# Design review: a nanobody against an Acidobacteriota DinB-like domain-containing protein

Target, the DinB-like domain-containing protein: MTKSDVLAKLEYFNMVHGVTLRAIGAFSDQELDYRPKPNMRTPREIIFHIYTQELLIEAVRSGTFNAEIASRSNPEDPAVAPEVKALSSVNKLRDYAEKCHRRAESSIKGMSELELTRPVESPFGTYPVWRYLEFAYDEHWHHRGQLYTYLRLLGKEPPMLYDYVASHK

Starting nanobody, numbered sequentially along the chain: QVQLVESGGGLVQAGGSLRLSCAASGYIWLIDEIGWYRQAPGKERELVAGITTSGSSTYYADSVKGRFTISRDNAKNTVYLQMNSLKPEDTAVYYCAAEGLVDDDINYWGQGTQVTVSS

Predicted structure:
Amino acid sequence: MTKSDVLAKLEYFNMVHGVTLRAIGAFSDQELDYRPKPNMRTPREIIFHIYTQELLIEAVRSGTFNAEIASRSNPEDPAVAPEVKALSSVNKLRDYAEKCHRRAESSIKGMSELELTRPVESPFGTYPVWRYLEFAYDEHWHHRGQLYTYLRLLGKEPPMLYDYVASHK
Amino acid sequence: QVQLVESGGGLVQAGGSLRLSCAASGYIWLIDEIGWYRQAPGKERELVAGITTSGSSTYYADSVKGRFTISRDNAKNTVYLQMNSLKPEDTAVYYCAAEGLVDDDINYWGQGTQVTVSS
Repeated sequence: MTKSDVLAKLEYFNMVHGVTLRAIGAFSDQELDYRPKPNMRTPREIIFHIYTQELLIEAVRSGTFNAEIASRSNPEDPAVAPEVKALSSVNKLRDYAEKCHRRAESSIKGMSELELTRPVESPFGTYPVWRYLEFAYDEHWHHRGQLYTYLRLLGKEPPMLYDYVASHK
Repeated sequence: QVQLVESGGGLVQAGGSLRLSCAASGYIWLIDEIGWYRQAPGKERELVAGITTSGSSTYYADSVKGRFTISRDNAKNTVYLQMNSLKPEDTAVYYCAAEGLVDDDINYWGQGTQVTVSS
């Protein structure tokens, strides 16, 4: 896996992020607290989870898995309730998403090929640093499917899945 | 939950150099931007230089452009302010401060470090 190959994956991930941003924008501020059932996350909580997970990309650069970020990406953890609550509007969620994604993007661009290929031991296996870009991509696809379902339950039409205009509007 | 500690202040003659350090600890992933501020006796605190945690953007006050350089060391979670060609008017307490990732109103401040430039 070369740095050029990883940068190509990042370019595609930027497009995926752009679609997630449009999904965020399709909710109203009031709808951010929609909870279909008691044990399900709200849109605010799902979006917090997606983008807090992107911080792992920067954190694994040293070759060490960051269990604190992983734990604090779960909105069910009482320790993060103030952080989730502070994301009180669609605009604040979009700003948070943009900041987290810019950090992930800058981290990948700033890593050497040696850093990108460094192994990271974690509770779910040992993977090279560049794989954490793919894990963040997987979180977007998985959880954006949940956001799309929520939008339809709220009587709305989700954004076109393959409209890959990254970070635009 | 985030702590900032400055170091590197001191007494220096005009034309000299100093390097300030700001070490961040705690849950540093809450930080989006770190900046250096200064406050001279009888004056208001002013922003001197800033850098995003990604390193993608830097800012300098006009009074220090070309003389001061802000940089960061990601491995040490430390931001540096290299101060060259120091002038007596640079004499101040220098503070490190951080803006939060979740809310721009969340600010963390260091204790400050004195810089004194003698003529």

The structures and binding effects described here were computed rather than measured, so however plausible, they remain predictions.

## CDR3 and CDR1 against the target's helices

With G100L, V102T and D105E in CDR3, the binder was predicted to bind the target more readily. V102 had packed against target E83, A86, L87 and Y96, and threonine kept all but A86. It has valine's shape but carries a hydroxyl, which may have suited this partly polar patch. Position 100 still only grazed target K99, and position 105 made no lasting contact, so the source of the gain was unclear. This variant became the running best.

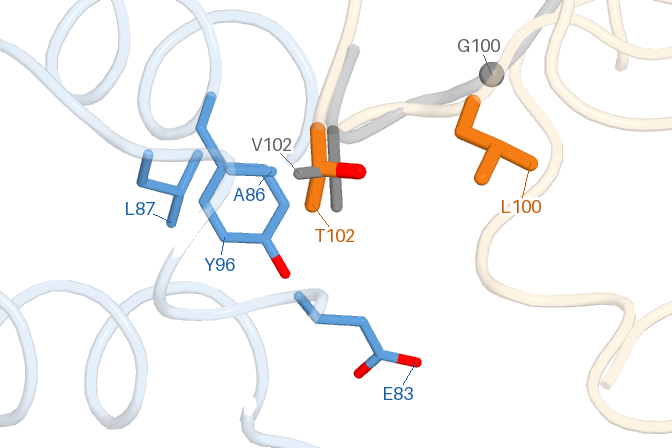
V102T and G100L, with old side chains in gray, new ones in orange, and target E83, A86, L87 and Y96 in blue. In every panel, a dashed line is a polar contact in that particular model; the text goes by what most predictions agree on, which may be fewer bonds.

The W29M, I31W and T102Y variant seemed, in the predictions, to bind far less strongly than the running best. W29 had rested on target E58, A59 and I69, and both W29 and I31 had made backbone hydrogen bonds to target R103. No reliable bound arrangement emerged. The bulky rings at 31 and 102 may have crowded the interface, but there were no contacts to confirm it.

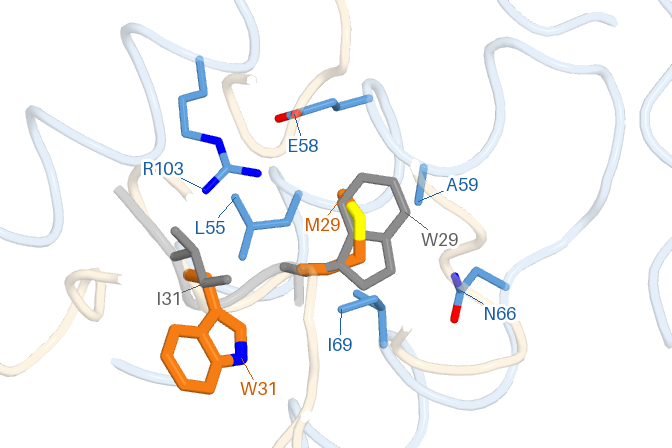
W29M and I31W beside target E58, A59, I69 and R103.

When Y27T, T53D and T102W were introduced into the running best, predicted binding declined sharply. Y27 had lain across target E68, I69 and R72, whereas the short threonine only brushed E68. Binder W29 shifted from target E58 and A59 toward R72, and binder L30 left target E83. D53 formed a salt bridge with target R103 but sat near the like-charged E58. W102 reached target A86, yet the additions evidently did not offset the losses.

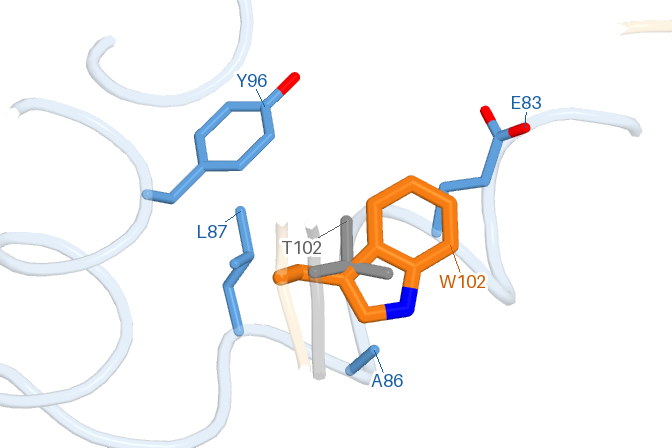
T102W among target E83, A86, L87 and Y96.

## CDR2 and its neighbours around target E58, K99 and R103

The next variant combined L30M, T53K and S54A, which helped predicted binding. The flexible M30 kept leucine's contact with target E83 and also reached Y96. T53 had hardly met the target, but lysine formed a salt bridge with target E58 and packed on R103 despite their shared charge. A54 brushed target S106. Either longer side chain could have supplied the gain, and all three changes were carried forward.

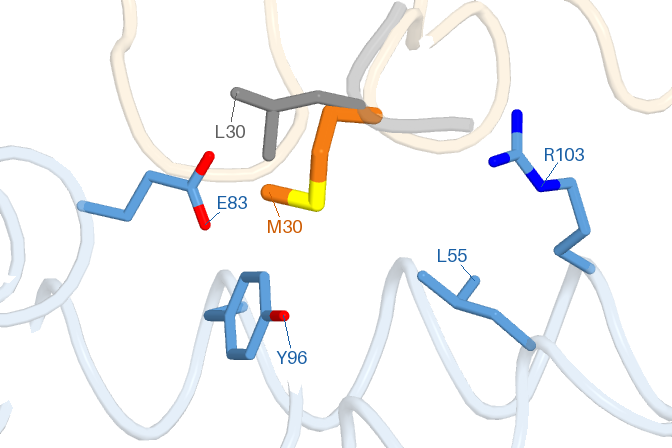
L30M with target L55, E83, Y96 and R103.

Carrying W29Y, M30Y and L101V, the nanobody was expected to be a far weaker binder than the running best. Y29 exchanged target I69 for L56. Y30 left target Y96 for T52 and L55 and hydrogen-bonded to the R72 backbone, while binder Y27 lost target E68. L101 had spanned target L55, Y96 and K99, but the shorter valine reached only Y96, suggesting an underfilled site.

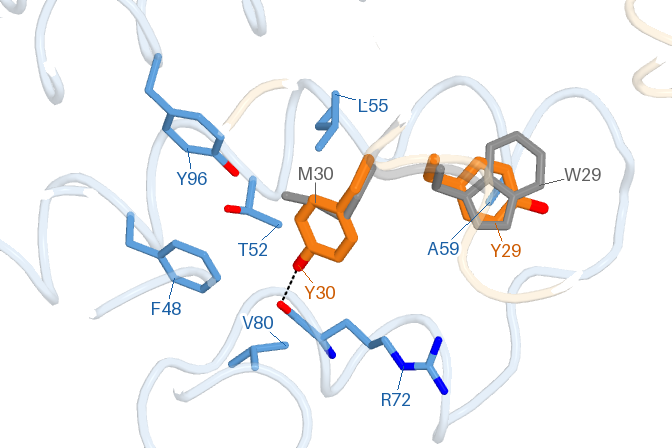
W29Y and M30Y near target T52, L55, A59, R72 and Y96.

Given D32N, A54P, E99G and D103V, the binder was modelled as binding much less readily. D32 had packed on target K99 and formed a salt bridge with it, while neutral asparagine only grazed it. P54 skimmed target R102 and S106, and G99 made no lasting contact. Target K99 gained a backbone hydrogen bond from binder V103 and a salt bridge from binder D104, but CDR1 lost packing on target I69 and E83. The missing charge at 32 was one plausible cause.

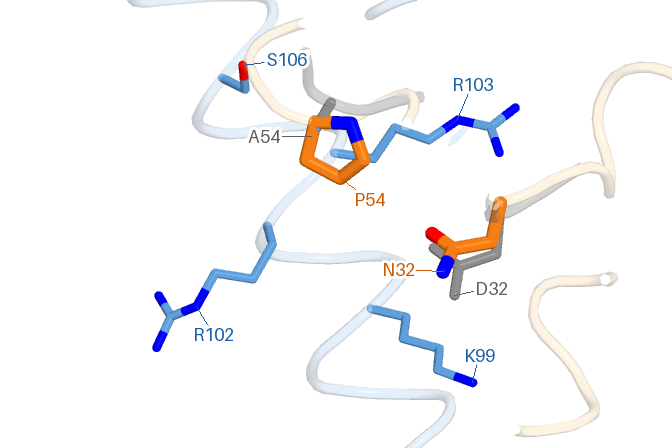
A54P and D32N with target K99, R102, R103 and S106.

The D32S, A54V and L101I variant appeared to bind far less strongly than the running best in the computed comparison. It could not be placed on the target with confidence. Serine removed the charge that had paired with target K99, and isoleucine, branching closer to the backbone, may have fitted the leucine site poorly. Neither effect could be separated from that of V54.

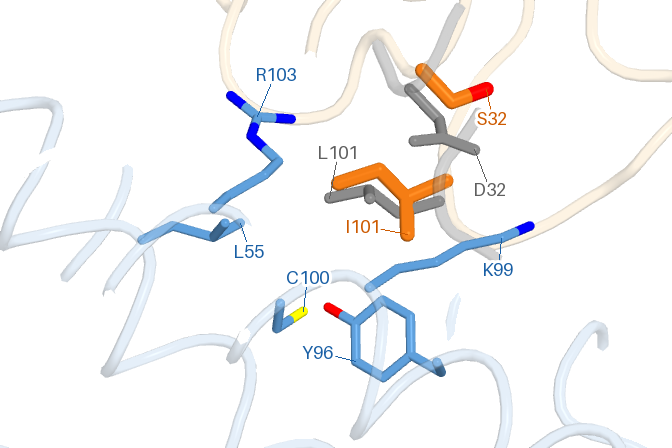
L101I and D32S beside target L55, Y96, K99 and R103.

## The CDR1 edge and the patch around target Y96

When Y27N, M30I and K53R entered the running best, modelled binding declined. N27 replaced the ring's broad packing with hydrogen bonds to target R72 and E83, and I30 lost methionine's contact with target Y96. R53 preserved the salt bridge to target E58. Binder W29 moved from target E58 and A59 to F48, L55 and R72, and binder D32 stopped packing on target K99. The new contacts apparently did not repay the rearrangement of CDR1.

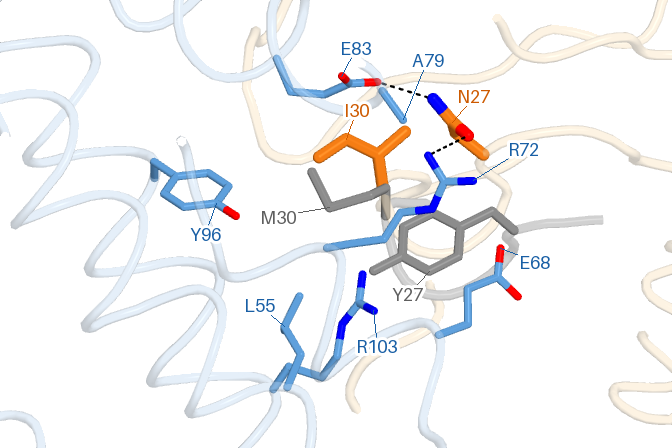
Y27N and M30I with target E68, R72, E83 and Y96.

Next came Y27W, A54P and L101T, which severely hurt predicted binding and left no dependable complex. Threonine offered a shorter, more polar side chain where leucine had met target L55, Y96 and K99, a likely mismatch. The larger ring at 27 or proline's constraint on CDR2 could also have contributed.

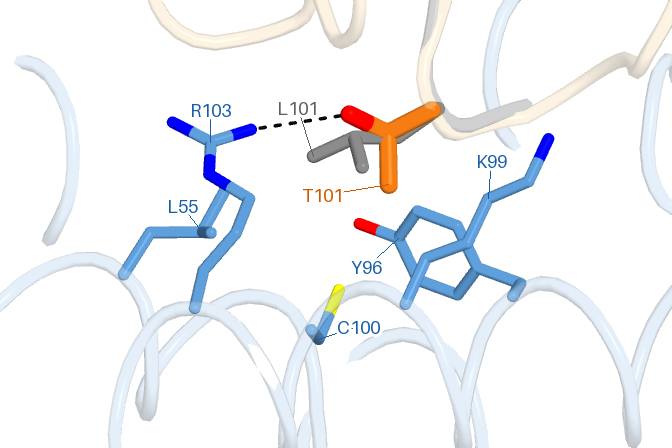
L101T among target L55, Y96, K99, C100 and R103.

Bearing A54L, L100Y and T102L, the nanobody was predicted to be a much weaker binder than the running best. A54 and L100 had only skimmed target S106 and K99, respectively, while T102 had sat against target E83, L87 and Y96. Every change added bulk, so crowding was possible, but the variant's placement was too uncertain to tell.

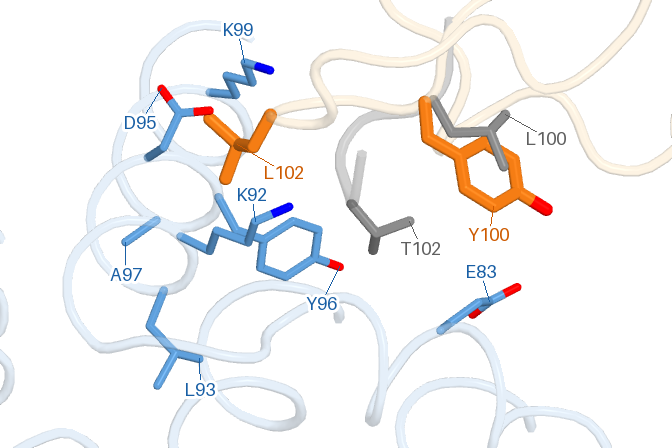
T102L and L100Y, laid onto the earlier design's pose, with target E83, D95, Y96 and K99.

With W29L, M30F, T52Y and K53I, the binder was computed to bind far less readily. L29 packed on target L55 and I69, and F30 spread over target F48, T52, L55, R72, V80 and E83 while leaving Y96. Binder Y52 found no steady partner, and I53 gave up the salt bridge to target E58. Binder Y27 slid from target E68 and I69 toward A79, and D32 lost its packing on target K99. As with tyrosine earlier, a ring at 30 may have made its contacts at its neighbours' expense.

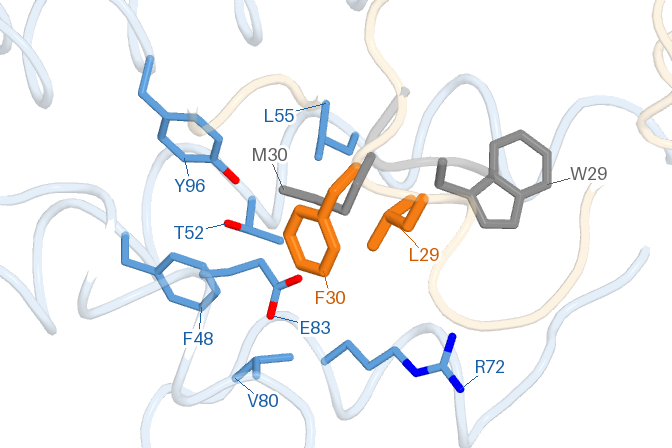
M30F and W29L near target F48, T52, L55, R72, V80 and E83.

The Y27H, I31D, K53E and A54H variant seemed, as modelled, to bind far less strongly than the running best. No trustworthy binding geometry was found. In the earlier arrangement, glutamate at 53 would have faced target E58, turning attraction into repulsion, and histidine at 27 would have offered less packing surface than tyrosine. Both explanations remained conjecture.

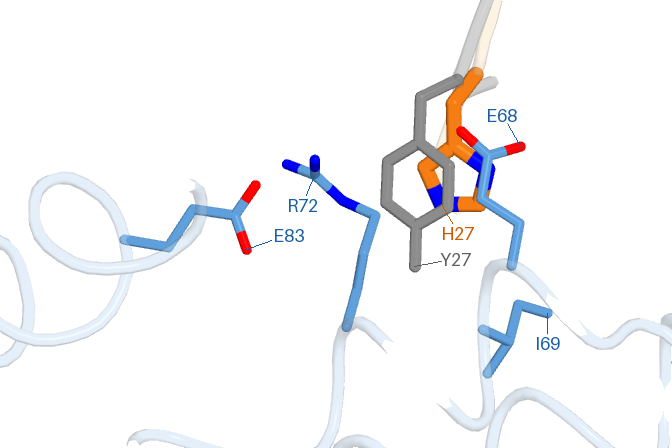
Y27H, laid onto the earlier design's pose, with target E68, I69, R72 and E83.

## The loops facing target L55 and K99

When W29I, E33K, G55D and D103S were introduced, predicted binding improved. The smaller I29 traded target A59 for the hydrophobic L55, keeping E58, I69 and the backbone hydrogen bond to R103. S103 made a backbone hydrogen bond to target K99, and binder D104 formed a salt bridge with that lysine despite lying near target D95. K33 had no steady contact, D55 brushed target S106, and binder M30 lost target E83. Similar K99 contacts had appeared in the much weaker variant containing D103V, so they did not guarantee a gain. All four changes joined the running best.

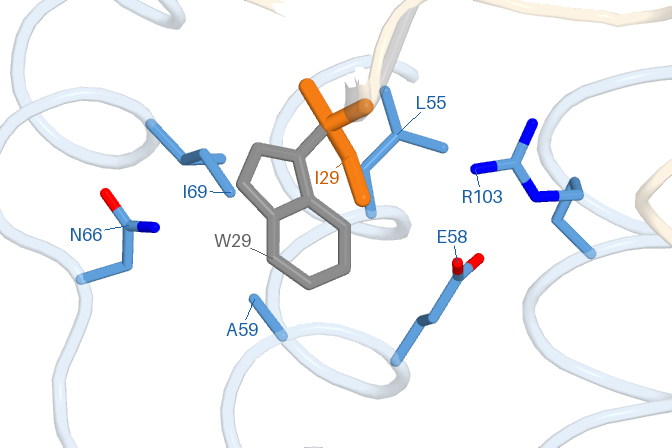
W29I with target L55, E58, A59, I69 and R103.

Another variant joined I29L, K53R, L101F and T102M, and predicted binding suffered greatly. No convincing complex remained to inspect. L101 and T102 had both packed on target Y96, so enlarging them together may have kept CDR3 from seating. The changes at 29 and 53 were chemically milder.

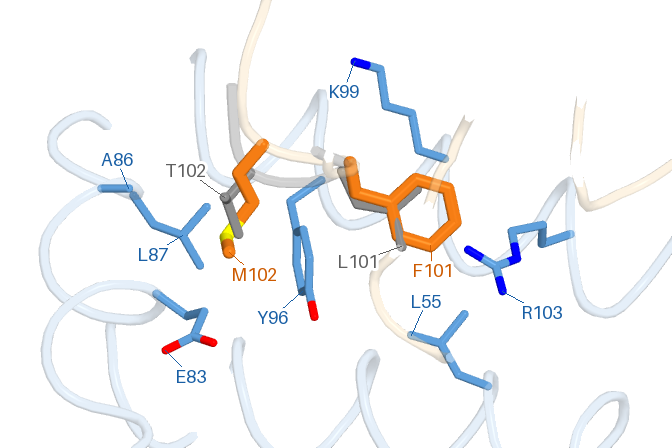
L101F and T102M beside target L55, E83, L87, Y96 and K99.

Carrying I28T, I29L, K53I and S56G, the nanobody was expected to bind about as well as the running best, which was retained. L29 kept target L55, E58 and the backbone bond to R103 but lost I69. I53 packed on target R103, T28 grazed it, and G56 made no lasting contact. K53 no longer bridged to target E58 in the running best, which may explain why its charge seemed dispensable. Binder Y27 lost target E68 and I69 without an evident net cost.

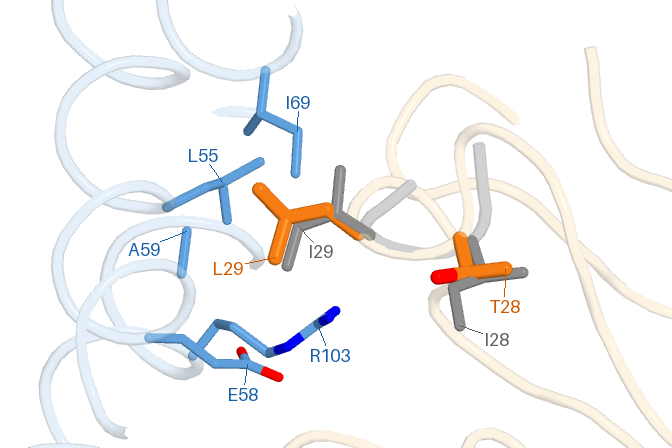
I29L and I28T near target L55, E58, I69 and R103.

With Y27M, I29L, L100I and L101A, the binder was predicted to bind much less readily. M27 kept target R72 but exchanged E68 and I69 for V80. L29 packed only on target L55, and I100 skimmed target E83 and K99. A101 lost target L55 and K99, while binder D32 lost both its packing and its salt bridge with K99. Since I29L had been tolerated in the preceding variant, the changes at 27 and 101 were likelier causes.

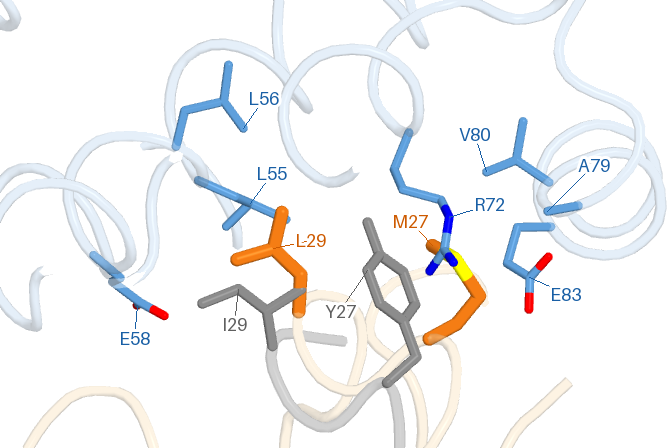
I29L and Y27M with target L55, E58, R72, V80 and E83.

## The whole interface

The best design overall carried W29I, L30M, E33K, T53K, S54A, G55D, G100L, V102T, D103S and D105E. It was predicted to bind far better than the starting nanobody, through a confidently modelled interface.

Final sequence: QVQLVESGGGLVQAGGSLRLSCAASGYIIMIDKIGWYRQAPGKERELVAGITKADSSTYYADSVKGRFTISRDNAKNTVYLQMNSLKPEDTAVYYCAAELLTSDEINYWGQGTQVTVSS

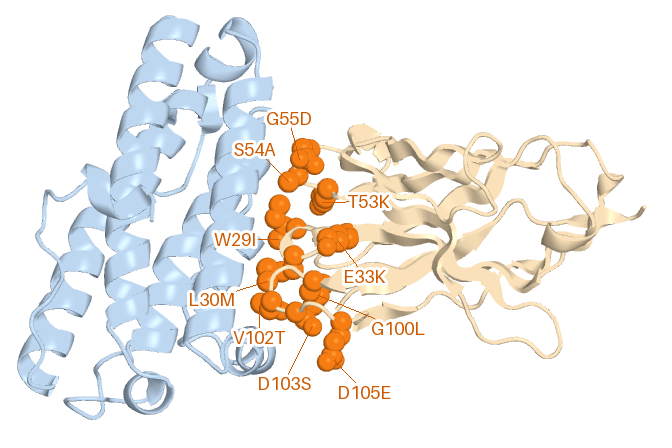
The final complex, with the target in pale blue, the binder in pale orange, and side chains that differ from the start as orange spheres.

Because changes always came in groups, the preferences at single positions are inferences. In CDR3, the predictions favored leucine at 101 against target L55, Y96 and K99, and a compact threonine at 102 against target E83, L87 and Y96. They also favored surrounding target K99 with salt bridges from binder D32 and D104 and a backbone hydrogen bond from binder 103.

In CDR1, they favored tyrosine at 27 by target E68, I69 and R72, a branched aliphatic side chain at 29 by target L55, and methionine at 30 reaching target Y96. Backbone hydrogen bonds from binder 29 and 31 held target R103, on which K53 and A54 of CDR2 also packed. Packing appeared to matter more than charge at 53, where isoleucine was tolerated in one combination.

The predictions argued against replacing binder L101 or Y27, removing the charge of D32, enlarging 102, or placing an aromatic ring at 30 or an acid at 53. Every variant with such a change was predicted to bind less well, even when it made new contacts.